Interviewer: What does the binder cover on this target?

Designer: One helix face and the strand edge beside it. The helix offers small and greasy side chains with acids among them. The strand ends in an aromatic residue, and the loop after it adds another aromatic and another acid. The target is a DUF317 domain-containing protein from Streptomyces, and the binder is a nanobody. Nothing here has been measured in a binding experiment: the structures and the effects of every swap are computed predictions.

Interviewer: Here are the starting sequences, each numbered sequentially from its first residue.
Target: MSTMTAQMSSDGGPWRLYVVLYGETEWPTFRWELPGPVPTGAERRAVLDLLGYEVAPGAAWSWSEDSRDPDDDATATILIAAVGVRPISEGR
Starting nanobody: DVQLVESGGGLVQPGGSLRLSCAASESLSSIQLMAWYRQGPGEQRELVAVISINGRTSYADSVKGRFTISRDNAKNMVYLLMSNLRPEDTAVYYCNRLGAGPWGQGTQVTVSS

The predicted pose of the binder on its target:
Amino acid sequence: MSTMTAQMSSDGGPWRLYVVLYGETEWPTFRWELPGPVPTGAERRAVLDLLGYEVAPGAAWSWSEDSRDPDDDATATILIAAVGVRPISEGR
Amino acid sequence: DVQLVESGGGLVQPGGSLRLSCAASESLSSIQLMAWYRQGPGEQRELVAVISINGRTSYADSVKGRFTISRDNAKNMVYLLMSNLRPEDTAVYYCNRLGAGPWGQGTQVTVSS
Repeated sequence: MSTMTAQMSSDGGPWRLYVVLYGETEWPTFRWELPGPVPTGAERRAVLDLLGYEVAPGAAWSWSEDSRDPDDDATATILIAAVGVRPISEGR
Repeated sequence: DVQLVESGGGLVQPGGSLRLSCAASESLSSIQLMAWYRQGPGEQRELVAVISINGRTSYADSVKGRFTISRDNAKNMVYLLMSNLRPEDTAVYYCNRLGAGPWGQGTQVTVSS
């Protein structure tokens, strides 16, 4: 059974959440309009649901950080969350 | 700045229904996701329902099948129709953009026999 990955990240501004579709040039994506606190698990699930996805059974969010320029430690930290997801199979 | 005014709460018996309203001070036509949250006594605020600009919805498991969120962009209104209410639905209900502050006063819903 194939699972896909969704990511949620901020580069210092508003959060965005997207489903990684390898081989595609456009991915299902939602951008929050304003900078703000980390979206809650329920908020992330609601966004995924609206994009047509659900968190895969047993999957959990994992967090990592990066920097815009890894050779310059003064650059902003990028926060990235990732989770395994699968398409919702029922129609609307 | 955006102001959201919730109304329509009240005291209702278990099994009853209420419709909550949210009036926005600015146009909703550019706001992708509108939501209802609730906060019960001594609890954290929790997401109840979300509606997209094109009408797609998502619900918390605890309310699915009982609550219906809707929006009327022409009137700058968001609604929450609550049916088959239970005592655990007792809370202050808030309308907001998904994950955004500031929060309004909310509207109290009390489900009690």

Designer: That nanobody is the first parent. In its model, framework residue Y37 hydrogen-bonds target E43, framework L47 rests against target A42 and E43, and R97 in CDR3 forms a salt bridge with target E33. The swaps below fall around these anchors.

Interviewer: Begin with S58->G+G99->I. In CDR2, S58 lies against target A46, D49 and L50 and hydrogen-bonds D49. In CDR3, G99 only grazes target W32 and E43. Verdict on this mutant?

Designer: Detrimental, by a wide margin, in the prediction. The model finds no reliable placement for either new residue. One likely factor is that G58 has no side chain to offer D49, but the two swaps can't be separated. The parent stays.

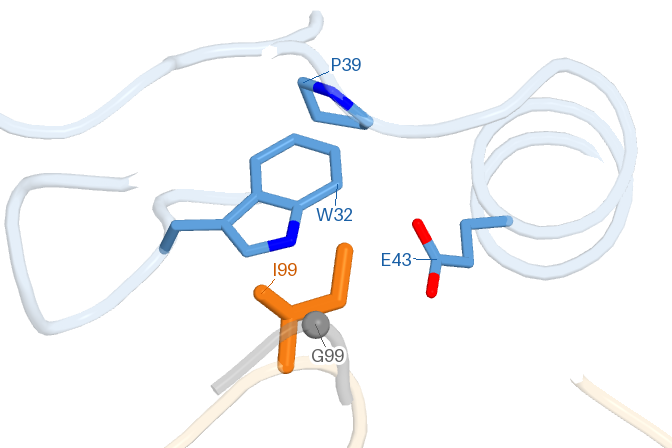
G99->I near target W32, P39 and E43, with the old side chain in gray, the new one in orange and the target's residues in blue. Each close-up shows one of several predicted models, with close polar atoms joined by dashes; only those that persist from model to model count as bonds in the text.

Interviewer: Next, L33->W+L98->I. L33, in CDR1, nestles against target F30 and L50; L98, in CDR3, covers target W32. Which way does predicted binding move?

Designer: Downward, and far. Again the model can't settle on a pose, so there are no new contacts to read. Tryptophan is much bulkier than leucine, and crowding at 33 is a fair guess. The parent is unchanged.

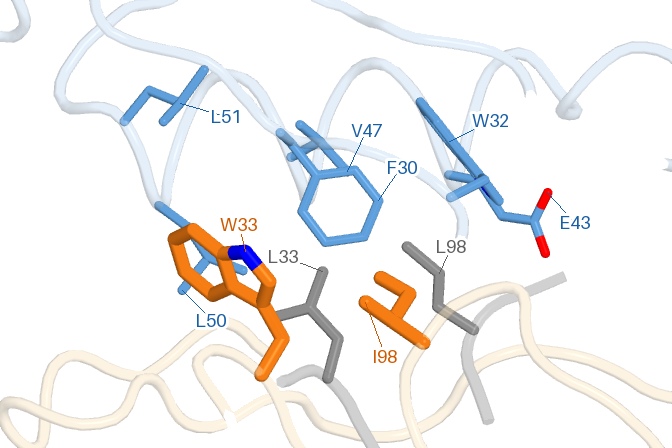
L33->W and L98->I near target F30, W32, E43, V47, L50 and L51.

Interviewer: Same two positions, different residues: L33->F+L98->V. The old leucines still meet F30 and L50, and W32. Would this mutant lose its grip on the target?

Designer: Yes, the grip is predicted to loosen. F33 touches target F30, V47 and L50, and V98 reaches F30 as well as W32, so contact actually grows at both sites. Elsewhere, R56 of the binder loses its hydrogen bond to the backbone of L50, which may be part of the cost. The parent stays.

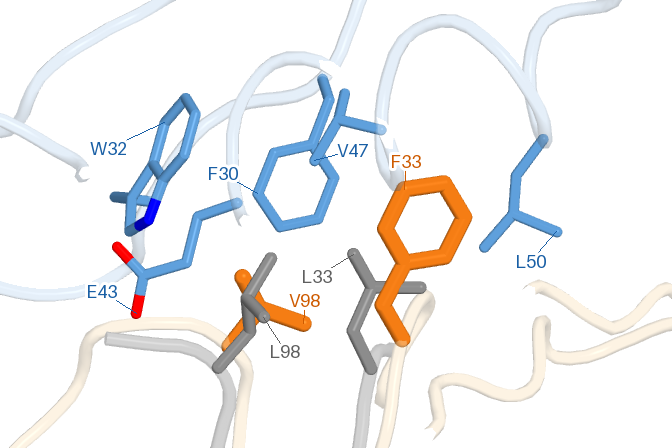
L33->F and L98->V near target F30, W32, E43, V47 and L50.

Interviewer: I31->S+L98->G. I31, in CDR1, just brushes target E33, while L98 covers W32. Verdict?

Designer: Detrimental, as predicted. S31 still only brushes E33. G98 keeps a backbone hydrogen bond to W32, Q32 gains one to E33, and V50 now meets A46, but L33 lets go of L50. Glycine has no side chain to cover the tryptophan, which probably hurts. Neither swap carries forward.

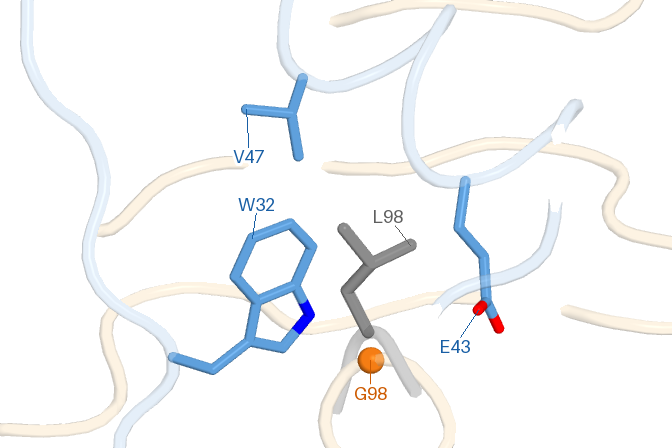
L98->G near target W32, E43 and V47.

Interviewer: R56->F+G99->F. R56, in CDR2, rests on target L50 and its side chain hydrogen-bonds the backbone of D49 and L50, though it sits close to another positive charge, target R92. G99 grazes W32 and E43. Which direction for binding?

Designer: Sharply downward, in the prediction, with no dependable pose for either phenylalanine. A phenylalanine side chain can't replace arginine's hydrogen bonds, which is a plausible reason, though G99->F may share the blame. The parent holds.

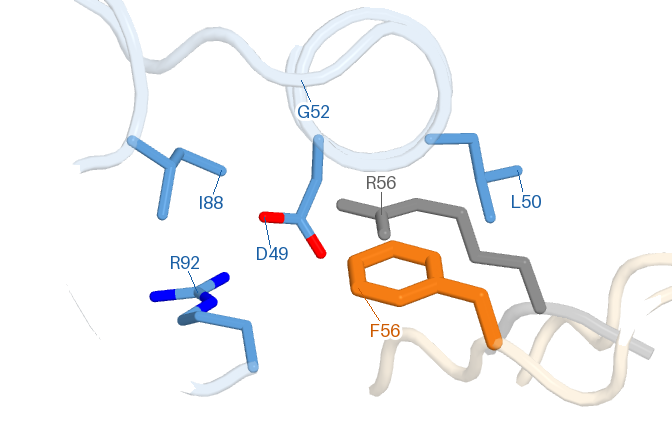
R56->F near target D49, L50, G52, I88 and R92.

Interviewer: S30->G+L98->G. S30, in CDR1, makes only slight contact with target E33; L98 is on W32. Does this mutant lose its grip?

Designer: Yes, it is predicted to loosen. G30 still has slight contact with E33, but G98 now merely skims W32 and E43. Q32 moves onto E33 and adds a backbone hydrogen bond there, and V50 meets A46, while L33 leaves L50. The lost leucine side chain at 98 is again a likely cost. The parent stays.

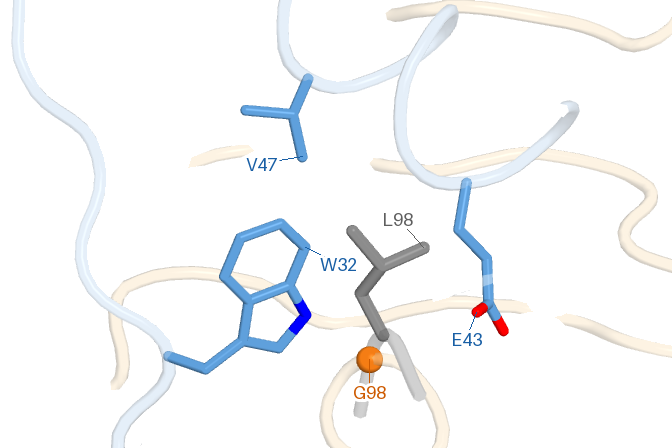
L98->G near target W32, E43 and V47.

Interviewer: Now T57->Q+S58->I, neighbors in CDR2. T57 lightly touches target D49 and L50; S58 sits against A46, D49 and L50 and hydrogen-bonds D49. Verdict?

Designer: Predicted detrimental. Q57 has no lasting contact with the target. I58 keeps A46 and D49 but can't hydrogen-bond through its greasy side chain. Around them, V50 loses L50 and R56 loses both backbone hydrogen bonds. Losing polar contacts along this edge is the likely reason. The parent is unchanged.

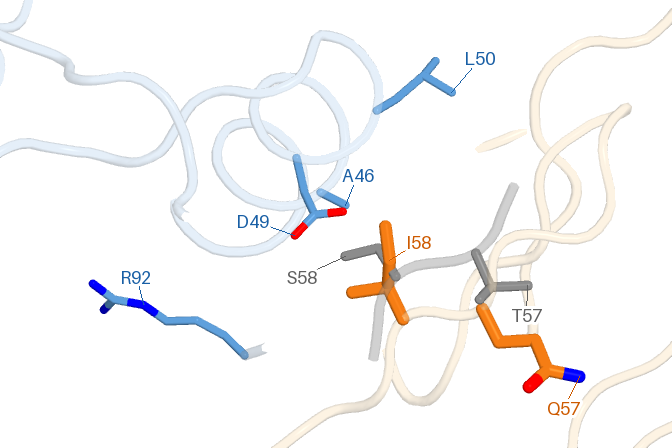
T57->Q and S58->I near target A46, D49, L50 and R92.

Interviewer: S30->R+L98->Y. S30 is at the fringe, near target E33, and L98 is on W32. What direction do you expect?

Designer: Far downward, by prediction, and without a trustworthy pose. Arginine near an acid looks reasonable on charge, so charge at 30 doesn't explain the drop. The larger tyrosine at 98 might, but that is only a guess. The parent stays.

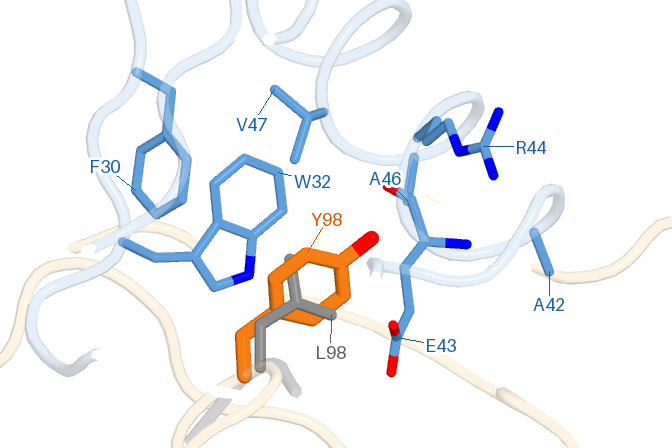
L98->Y laid onto the parent's pose, near target F30, W32, A42, E43, R44, A46 and V47.

Interviewer: S30->F+L98->Q. The old contacts are the same: S30 skirting E33, L98 against W32. Would the grip weaken?

Designer: Yes, the model predicts a large loss, and the new residues have no settled position. Glutamine is polar where leucine was greasy against target W32, a plausible mismatch. F30 on the binder could also contribute. Nothing carries forward.

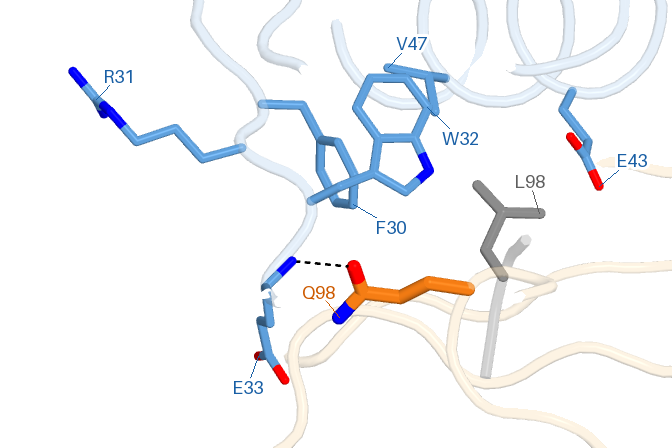
L98->Q near target F30, R31, W32, E33, E43 and V47.

Interviewer: L33->W+T57->V. L33 touches target F30 and L50; T57 has light contact with D49 and L50. Verdict on this one?

Designer: Detrimental, and heavily so, in the prediction. The pose is unreliable once more. This is a second tryptophan at 33 with a different companion and the same large drop, which strengthens the suspicion about bulk without proving it. The parent stays.

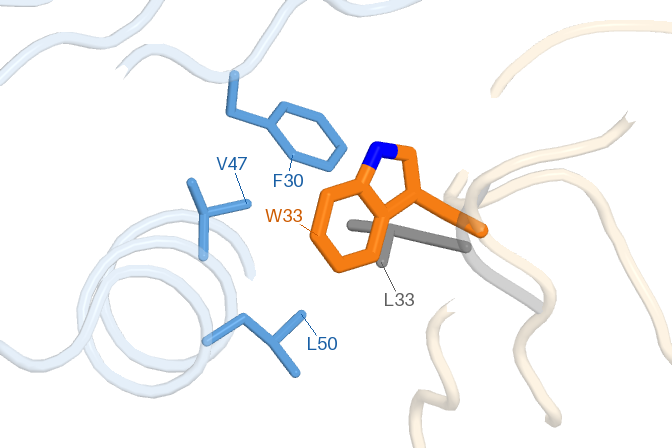
L33->W near target F30, V47 and L50.

Interviewer: I31->Y+Q32->F, side by side in CDR1. I31 brushes target E33, and Q32 makes faint contact with F30 and E33. Which way?

Designer: Downward, as predicted. Yet Y31 settles against E33, F32 stacks up contact with target F30, and L98 reaches F30 too. The contacts improve while the ranking falls, so they don't explain this result. The parent remains.

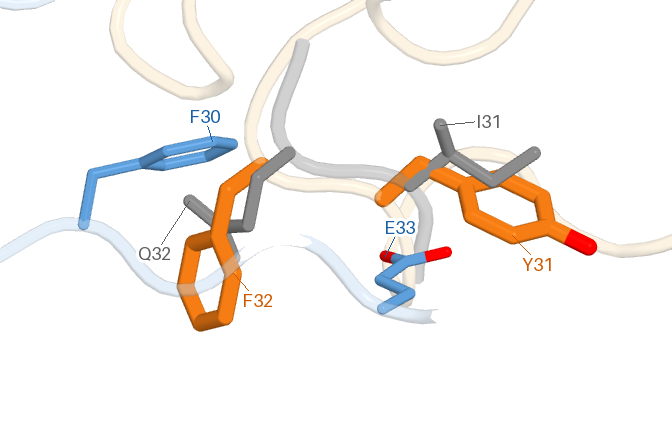
I31->Y and Q32->F near target F30 and E33.

Interviewer: R56->H+S58->M. R56 rests on target L50, hydrogen-bonds the backbone of D49 and L50, and sits near R92. S58 meets A46, D49 and L50 and hydrogen-bonds D49. Does the mutant lose its grip?

Designer: Yes, it is predicted to loosen, and the whole pose shifts. H56 hydrogen-bonds D49, and M58 lies against R45, A46 and D49. L33 gains V47, while V50 trades L50 for A46. Methionine's side chain can't supply serine's hydrogen bond, a probable cost. The parent stays.

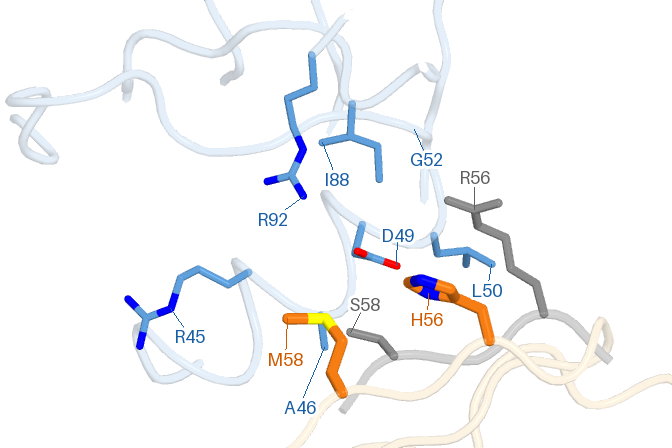
R56->H and S58->M near target R45, A46, D49, L50, G52, I88 and R92.

Interviewer: Q32->E+R56->K. Q32 has only faint contact with target F30 and E33. R56 has the contacts you just heard, including the nearby positive charge of R92. Verdict?

Designer: Beneficial, in the prediction. E32 now sits against target F30, and the K56 side chain hydrogen-bonds the backbone of L50. K56 has fewer contacts than R56 did, but the close approach to R92 is gone; easing that repulsion may help. The pair can't be split. Both swaps carry forward, so the parent now has E32 and K56.

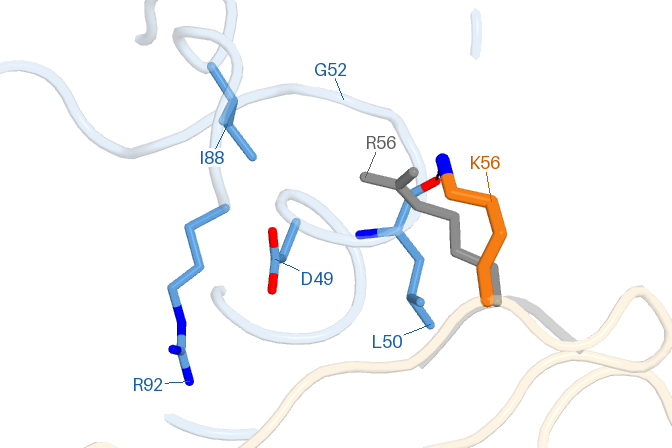
R56->K near target D49, L50, G52, I88 and R92.

Interviewer: On that new parent, L33->A+S52->G. L33 touches target F30 and L50; S52, in CDR2, has no lasting contact. Which direction?

Designer: Upward: binding is predicted to improve. A33 keeps F30, and G52 comes lightly near L50. I31 now rests on E33, E32 adds a backbone hydrogen bond to E33, and V50 reaches A46, although S58 loses L50. Smaller residues may let the neighboring loops settle closer, but neither swap can claim the credit alone. The parent now carries E32, A33, G52 and K56.

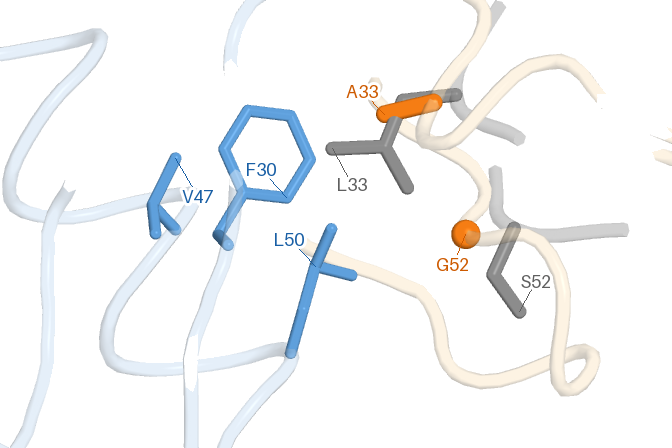
L33->A and S52->G near target F30, V47 and L50.

Interviewer: V50->S+L98->K. V50, in CDR2, meets target A46 and L50. L98 now touches F30 and E43 and has a backbone hydrogen bond to W32. Would this loosen the grip?

Designer: Yes, and by a lot, in the prediction; no pose can be trusted. Both swaps put polar groups where greasy ones met the target, which may be the problem. Lysine's possible attraction to E43 evidently doesn't rescue the pair. The parent stays.

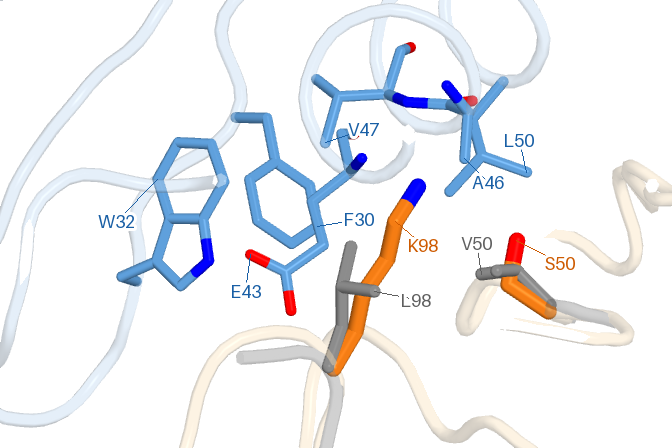
V50->S and L98->K laid onto the parent's pose, near target F30, W32, E43, A46, V47 and L50.

Interviewer: I31->Q+A33->W. I31 lies against target E33, and A33 against F30. Verdict?

Designer: Detrimental, predicted as a large loss, again with no firm pose. Tryptophan at 33 has now come with three different companions and a steep fall each time, so excess bulk there is the leading inference. The parent is unchanged.

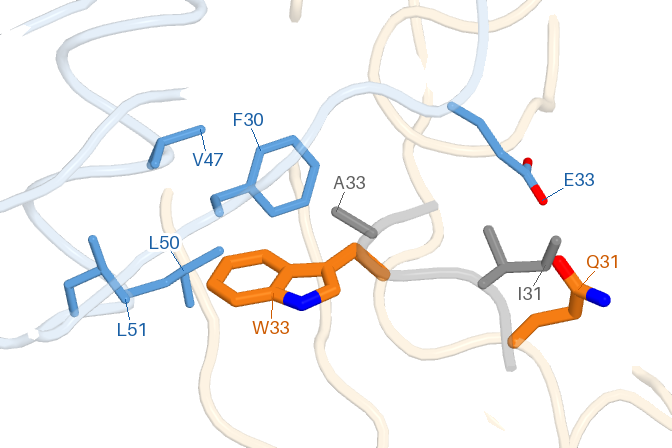
I31->Q and A33->W near target F30, E33, V47, L50 and L51.

Interviewer: A gentler pair: T57->S+S58->T. T57 lightly touches D49 and L50; S58 meets A46 and D49 and hydrogen-bonds D49. Which way does binding go?

Designer: Downward, by prediction. S57 keeps the same light contact. T58 still touches A46 and D49 but loses the hydrogen bond, though K56 gains one to the backbone of D49. The missing bond at 58 is the likeliest cost. The parent stays.

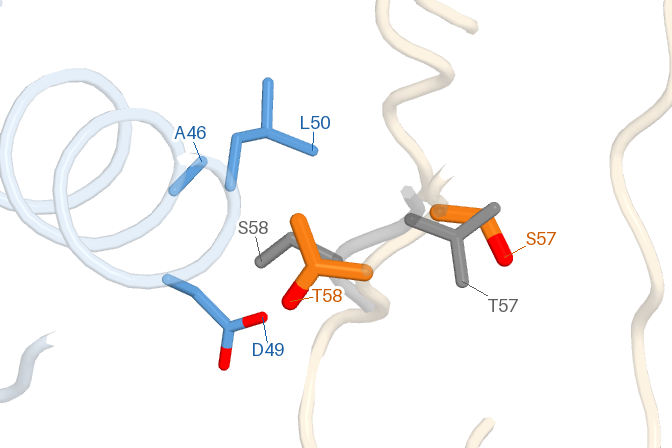
T57->S and S58->T near target A46, D49 and L50.

Interviewer: E32->D+G52->D. E32 rests on target F30 with a backbone hydrogen bond to E33; G52 only skims L50. Does the grip suffer?

Designer: Yes, the predicted loss is large. D32 gives up both contacts and ends up close to E33, acid against acid, a likely source of repulsion. D52 touches L50, and K56 hydrogen-bonds that residue's backbone, but L47 loses A42 and V50 loses A46. The parent holds.

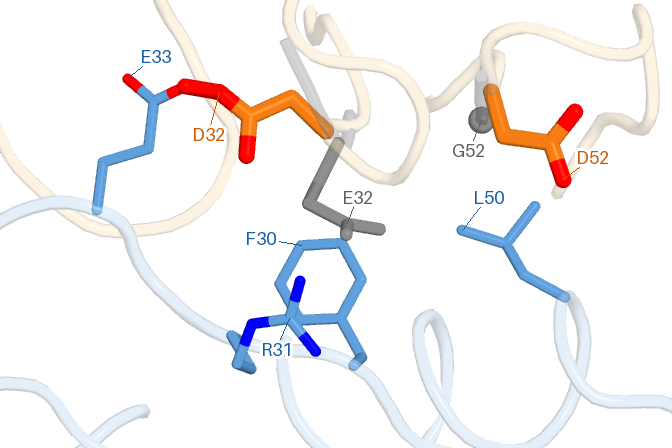
E32->D and G52->D near target F30, R31, E33 and L50.

Interviewer: E32->K+V50->D. E32 has the same contacts as before, and V50 meets target A46 and L50. Verdict?

Designer: Detrimental, far below the parent in the prediction, with no dependable pose. Lysine's charge should suit E33, so charge at 32 isn't an obvious culprit. An acid at 50, facing greasy A46 and L50, is a more plausible one. The parent stays.

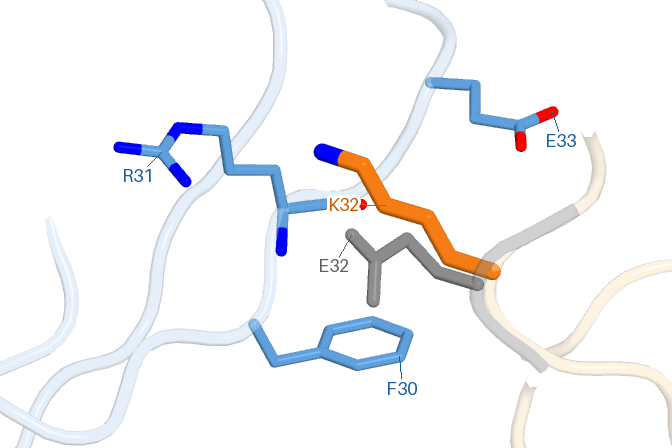
E32->K laid onto the parent's pose, near target F30, R31 and E33.

Interviewer: So which design ends up on top?

Designer: The parent with Q32->E, L33->A, S52->G and R56->K. It is predicted to be far better than the start, and its modelled interface is held with moderate confidence.
Final nanobody: DVQLVESGGGLVQPGGSLRLSCAASESLSSIEAMAWYRQGPGEQRELVAVIGINGKTSYADSVKGRFTISRDNAKNMVYLLMSNLRPEDTAVYYCNRLGAGPWGQGTQVTVSS

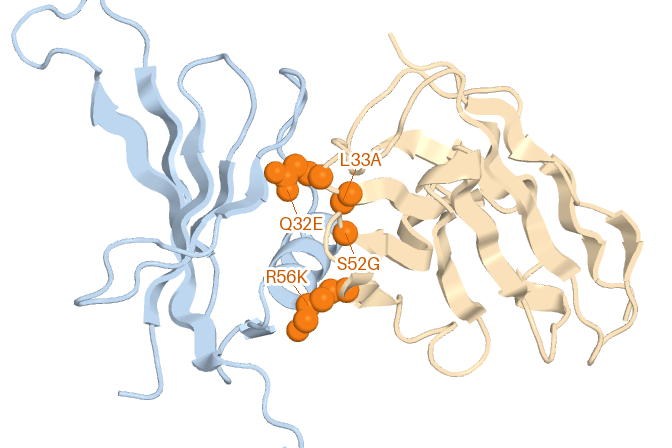
The whole final complex, with the target in pale blue, the binder in pale orange and the side chains that differ from the start as orange spheres.

Interviewer: What does this target want from a binder?

Designer: Every swap came in a pair, so these are leanings in the predictions, not isolated effects. At 33, they favor a small residue against target F30: alanine is in the best design, while phenylalanine and tryptophan fall short. At 98, keep leucine for W32, F30 and E43; smaller, larger and polar replacements all rank worse. At 50, keep a greasy valine for A46 and L50; serine and aspartate go with large losses.

At 58, serine suits A46 and D49, and glycine, isoleucine, methionine and threonine all do worse. At 56, lysine is favored over arginine in its pair, while phenylalanine and histidine fare poorly. At 32, glutamate is favored beside F30 and E33, though its charge alone doesn't explain why. I31 belongs against E33, and glycine is the safer choice at 52 and 99.

Y37, L47 and R97 are never swapped; their contacts with E43, A42 and E33 look worth keeping, but that is untested. Above all, avoid bulk at 33, polar groups at 50 and 98, and the loss of serine's hydrogen bond to D49. And don't simply count contacts: some mutants gain them and still rank worse.